Scientist: The target is a DUF1652 domain-containing protein from Pseudomonas, possibly just one domain of it: MLSTLELRYLIERSFLPMYCACSVASDNCLTVRVYSPETGRIDLFSTGISCSELNSNRAIENMLANLRNDLNAHTEQLSLARIH

The starting design is a 94-residue minibinder: GRVRVVDRKNNASFVRDGRRLVLTKEIPAAKAREFFDAYPALKGRGIPAVELSPLSSTRARMRLVMAAPLSDEAEILLRRNFGPFFRRARALLQ

Here is the predicted structure of the unmutated complex.
Amino acid sequence: MLSTLELRYLIERSFLPMYCACSVASDNCLTVRVYSPETGRIDLFSTGISCSELNSNRAIENMLANLRNDLNAHTEQLSLARIH
Amino acid sequence: GRVRVVDRKNNASFVRDGRRLVLTKEIPAAKAREFFDAYPALKGRGIPAVELSPLSSTRARMRLVMAAPLSDEAEILLRRNFGPFFRRARALLQ
């Protein structure tokens, strides 16, 4: 199983080149801040991610997918429009 | 742009996209009934849309769609009913 330090590193690197800061709260939950490279402001502030539930590669992959889906608001749909 | 604040422990989110504000939160079914009973009076006071979806006999999902800047009535309602989450979300959405 990954340690909390390993989990934080994994999360922070998975959002590069966006700046991501991951910390562990006193309730053993992760807090993830993802910043826009264009504005420098927070695009996503996610809390309450239980470290104890991140006990398998599938759980970690699902957590990362959820975080990326939460960021989907800035994901551009322009590539679909250009098909036409 | 768009800013999303998520609390995965309590199944809540607050999203700002321009002047559009959307709050989604899982709440007790009893609280949902309180909002349902009060909604006609709130609609006239700047809370234009409330959607309630049952999740179980004891839990419901509430979705509020609002416009920035919030009316004083909307601020009071949100602070009274969602206090810590609303305060955190509001500070990050400015």

How does it sit on the target?

Colleague: Every structure and outcome here is a prediction, unsupported by experiment. The binder's first strand pairs with a target strand: binder R4, V6, R8 and K9 make backbone hydrogen bonds along target D43, F45, T47 and G48. Binder V5, R88 and L92 gather around target F45. This design is our first template, meaning the best so far, on which edits are made.

Scientist: What happens with R2V, R8E and K9D together?

Colleague: Binder R2 rests against target A73, while R8 and K9 form salt bridges with target D70 and D27. The design comes out far behind in the prediction, with no reliable placement on the target. Putting acids opposite two target aspartates probably turns attraction into repulsion, though no single edit can be blamed.

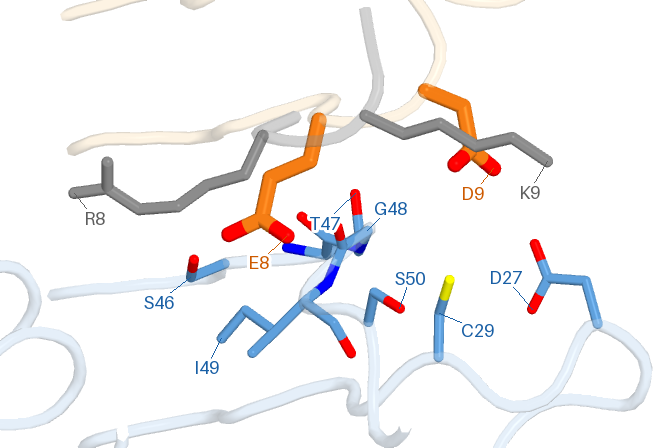
R8E and K9D overlaid on the template's pose, with old side chains gray, new ones orange, and target residues, including D27, T47 and G48, blue. These views use one predicted model apiece and draw its polar contacts as dashes; the text follows the consensus of the predictions, so the two can differ.

Scientist: And V6M with R8S?

Colleague: Binder V6 lies against target S46, and R8 reaches target I49, N66 and D70. This design underperforms badly in silico, and its pose is uncertain. Methionine may suit the paired strand less than valine does, and serine cannot reach as far as arginine.

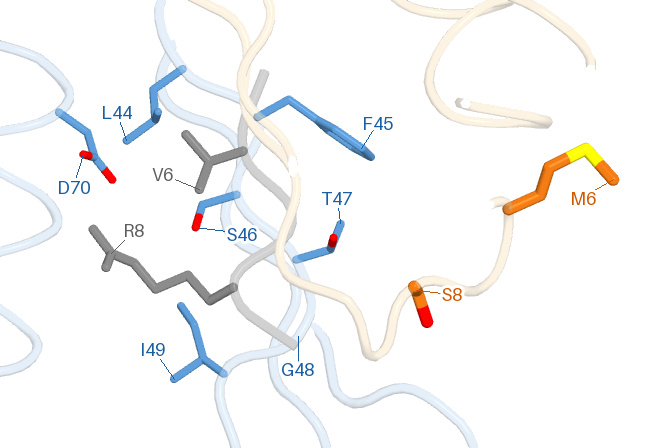
V6M and R8S overlaid on the template's pose, near target S46, T47, I49 and D70.

Scientist: How about R4I and L92Y?

Colleague: Binder R4 lies along target L44 and D70, hydrogen bonding to the latter's backbone, and L92 touches target F45. The pair is predicted to be damaging. No dependable pose emerges, but isoleucine cannot make that side-chain hydrogen bond, and tyrosine might crowd the target's ring.

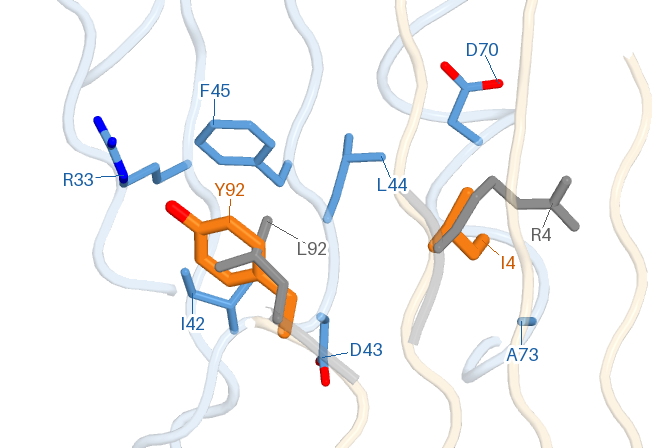
R4I and L92Y overlaid on the template's pose, near target L44, F45 and D70.

Scientist: What does D7E do alone?

Colleague: Binder D7 only grazes target T47 and G48. Lengthening it by one carbon is predicted to destabilize the complex severely, leaving no clear binding arrangement. Those faint contacts don't explain so large an effect.

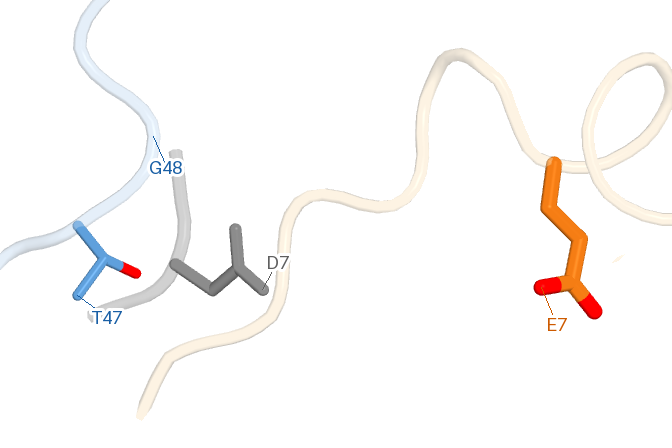
D7E overlaid on the template's pose, beside target T47 and G48.

Scientist: Suppose the edits are R2I, V5D and R88Y.

Colleague: Binder R2 meets target A73, and both V5 and R88 lean on target F45. The design falls far behind in the prediction and has no trustworthy pose. A charged aspartate against that hydrophobic ring is a plausible cause, although the other edits may contribute.

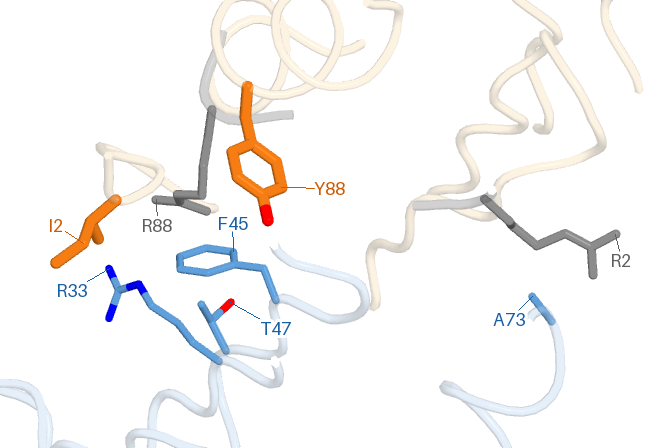
R2I and R88Y overlaid on the template's pose, near target R33, F45 and A73.

Scientist: What about D7T?

Colleague: This replaces the binder aspartate that skims target T47 and G48. It underperforms by a wide margin in silico, with the placement unresolved. Threonine generally suits strands, so perhaps aspartate has a particular role in shaping the adjoining loop, one that glutamate cannot fill either.

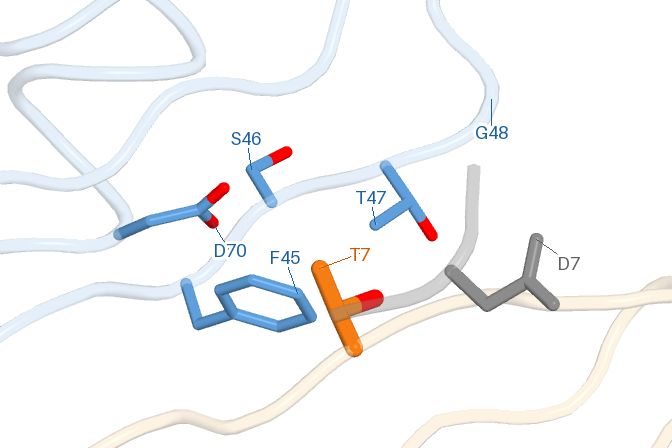
D7T overlaid on the template's pose, near target S46, T47 and G48.

Scientist: And K9H?

Colleague: Binder K9 pairs its charge with target D27 and sits against target G48. Histidine is predicted to be damaging, and its contacts cannot be assigned reliably. Being shorter and mostly neutral, it probably gives up the salt bridge.

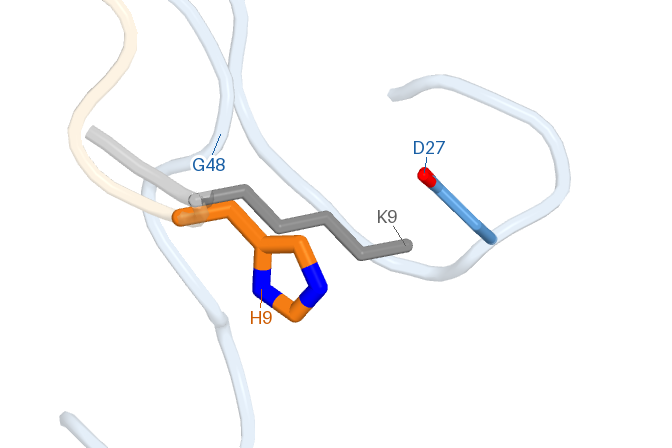
K9H beside target D27 and G48.

Scientist: How does D7E fare with K9R?

Colleague: The old binder residues supply the light touch on target T47 and G48 and the salt bridge to target D27. The design comes out far behind in the prediction, without a settled pose. Arginine keeps the positive charge, and D7E alone already does similar harm, so the glutamate is the likelier cause.

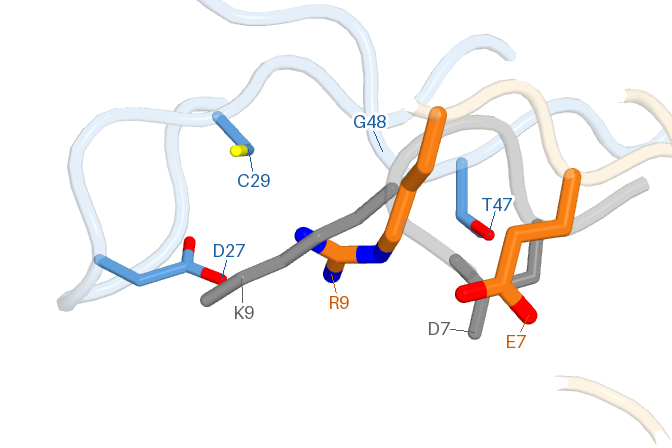
K9R and D7E near target D27, T47 and G48.

Scientist: What does R8N do?

Colleague: Binder R8 pairs with the backbone of target T47 and stretches over target I49 to N66 and D70. Asparagine greatly outperforms it in silico, and this design becomes the template. Binder N8 keeps the backbone pairing, hydrogen bonds to target S46 and the T47 backbone, and nestles against target G48, which binder K9 no longer leans on. A short amide probably secures the end of the paired strands well enough to outweigh the lost salt bridge.

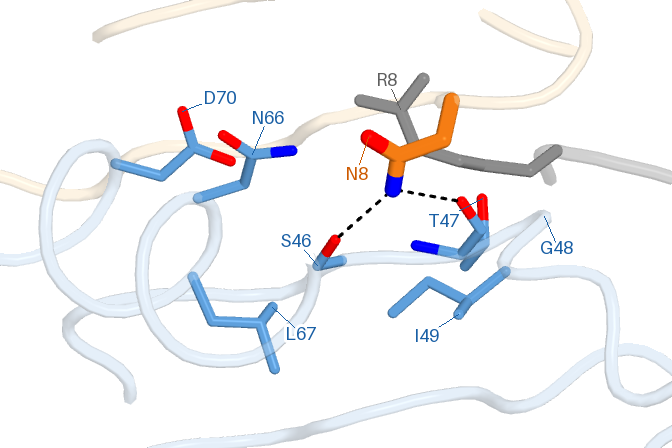
R8N among target S46, T47, G48, N66 and D70.

Scientist: On that template, what about R63Q and V65A?

Colleague: Both lie in the binder's fifth strand, where R63 touches target L78 and V65 brushes target S79 and A81. The edits are predicted to be tolerated, with essentially no change, so the template stays. Neither new residue keeps a consistent target contact, suggesting that the old contacts add little here.

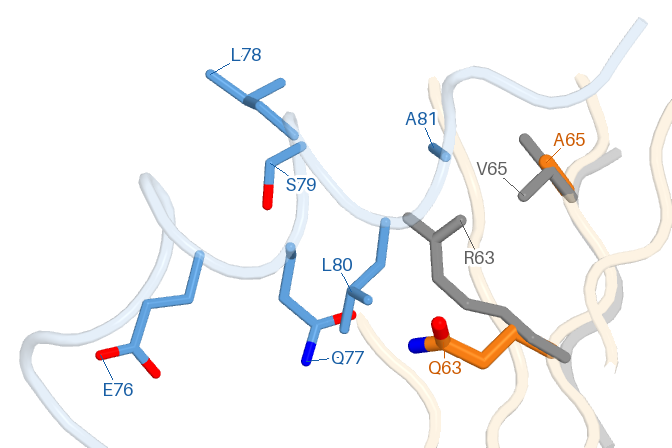
R63Q and V65A near target L78, S79 and A81.

Scientist: And D7A with R88G?

Colleague: Binder D7 just reaches target T47, while R88, in the second helix, rests on target F45. The pair is predicted to destabilize the complex greatly, and no reliable pose results. Glycine removes a packing side chain and may loosen the helix, while alanine may lose whatever structural role the aspartate has.

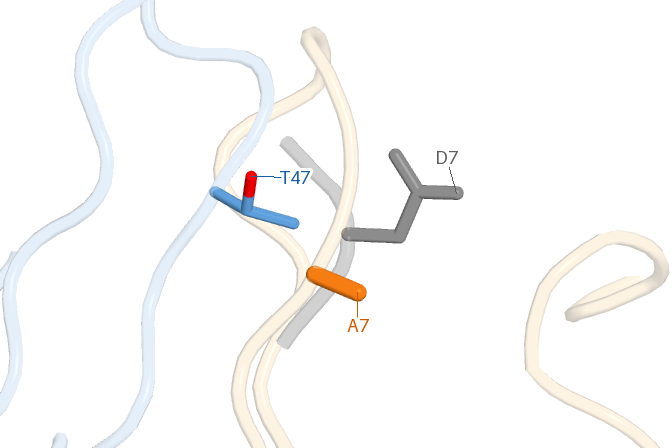
D7A beside target T47.

Scientist: What happens with K9R and Q in place of valine at 65, V65Q?

Colleague: Binder K9 bridges to target D27, and V65 has only glancing contact with target S79 and A81. This design comes out ahead in the prediction, so both edits enter the template. Binder R9 preserves the salt bridge, while Q65 lies against target L78 and hydrogen bonds to its backbone. Binder R20 and V22 now engage target T75, and binder A49 meets target L78. The gain may come from this broader hold on the target's tail, though neither edit is isolated.

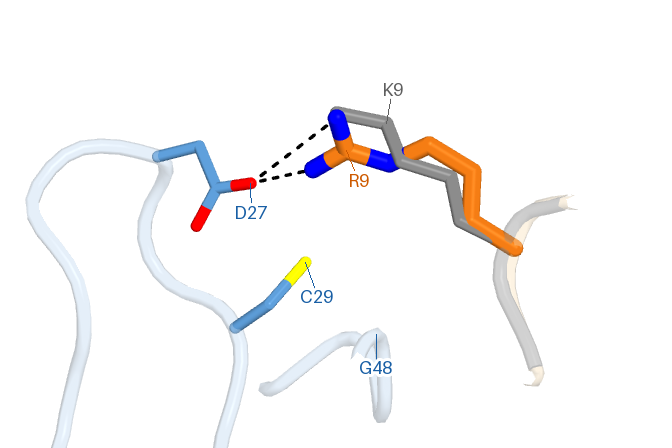
K9R near target D27, C29 and G48.

Scientist: How about V15E, P48T and A67E?

Colleague: Binder V15, in the second strand, grazes target T75; binder P48 and A67 have no regular partner on the target. The combination is predicted to be advantageous and becomes the template. Binder E15 hydrogen bonds to target T75, and binder R2 gains contact with target H74, while the other two positions still make no lasting contact. A carboxylate suits threonine's hydroxyl, which could explain the gain, but indirect effects of the other edits remain possible.

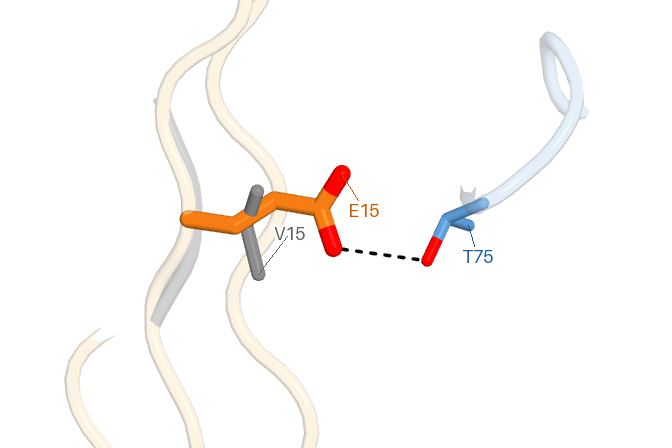
V15E beside target T75.

Scientist: What do R2V, N8E and Q65R do?

Colleague: Binder R2 now hydrogen bonds to target A73 and H74, N8 to target S46 and T47, and Q65 to target L78. The design underperforms heavily in silico, with no clear placement. All three sites may suffer; glutamate, for instance, lacks asparagine's side-chain hydrogen bond donor and brings negative charge near target D70.

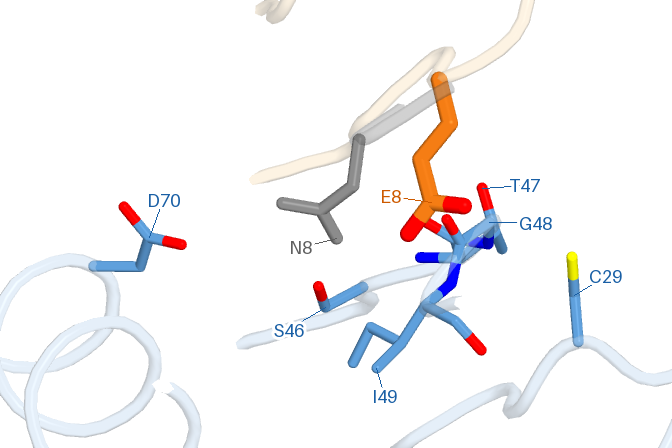
N8E overlaid on the template's pose, near target S46, T47 and D70.

Scientist: And R4G, R9Q and F36L?

Colleague: Binder R4 spans target L44, D70 and A73, R9 pairs with target D27, and F36, in the first helix, touches target A81. Together the edits are predicted to be very damaging. The pose is uncertain, but a flexible glycine in the paired strand and a lost salt bridge are both likely costs.

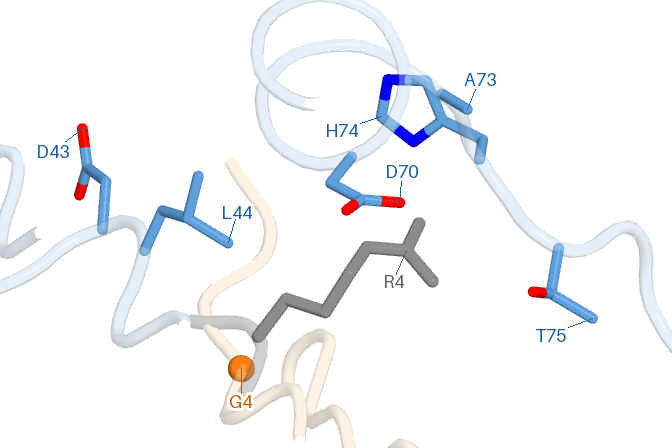
R4G overlaid on the template's pose, near target L44, D70 and A73.

Scientist: What about R4M with P54I?

Colleague: Besides its strand pairing and packing, binder R4 hydrogen bonds to the backbones of target D70 and A73. Binder P54 hardly reaches target H84. The design comes out behind in the prediction. Binder I54 is similarly peripheral, and M4 keeps the pairing and packing but loses those side-chain hydrogen bonds. That loss probably matters, despite new bonds from binder R2 and E15 to the target backbone.

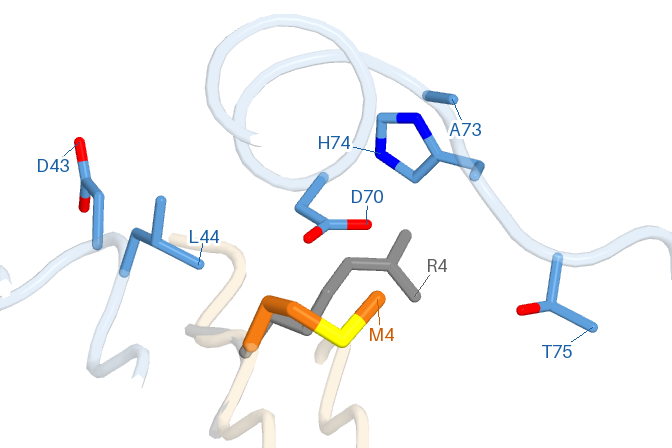
R4M near target D43, L44, D70 and A73.

Scientist: Which design is best overall?

Colleague: The template carrying R8N, K9R, V15E, P48T, V65Q and A67E, which far outperforms the start in silico and has a confidently predicted interface: GRVRVVDNRNNASFERDGRRLVLTKEIPAAKAREFFDAYPALKGRGITAVELSPLSSTRARMRLQMEAPLSDEAEILLRRNFGPFFRRARALLQ

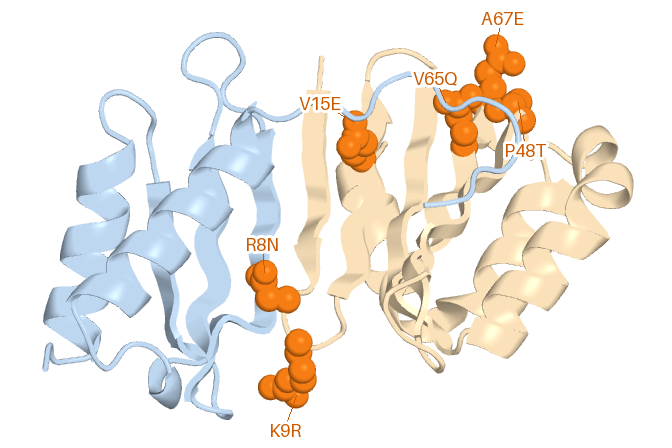
The whole final complex, with the target pale blue, the binder pale orange and side chains that differ from the start as orange spheres.

Scientist: So what does this target want from a binder?

Colleague: The predictions favor a strand paired along target D43 to T47, ending in asparagine at binder position 8, the only edit that helps on its own. They favor arginine at 4 to reach the target backbone, and lysine or arginine at 9 opposite target D27. The best design also keeps valine at 6 and hydrophobic V5 and L92 against target F45, and holds target T75 and L78 with hydrogen bonding side chains at 15 and 65, though that evidence comes from combined edits.

Designs with acids at binder positions 5, 8 or 9, or glycine at 4 or 88, all fare poorly in the predictions, always alongside other edits. So does every design that replaces binder D7, so a residue with little target contact is not necessarily free to change.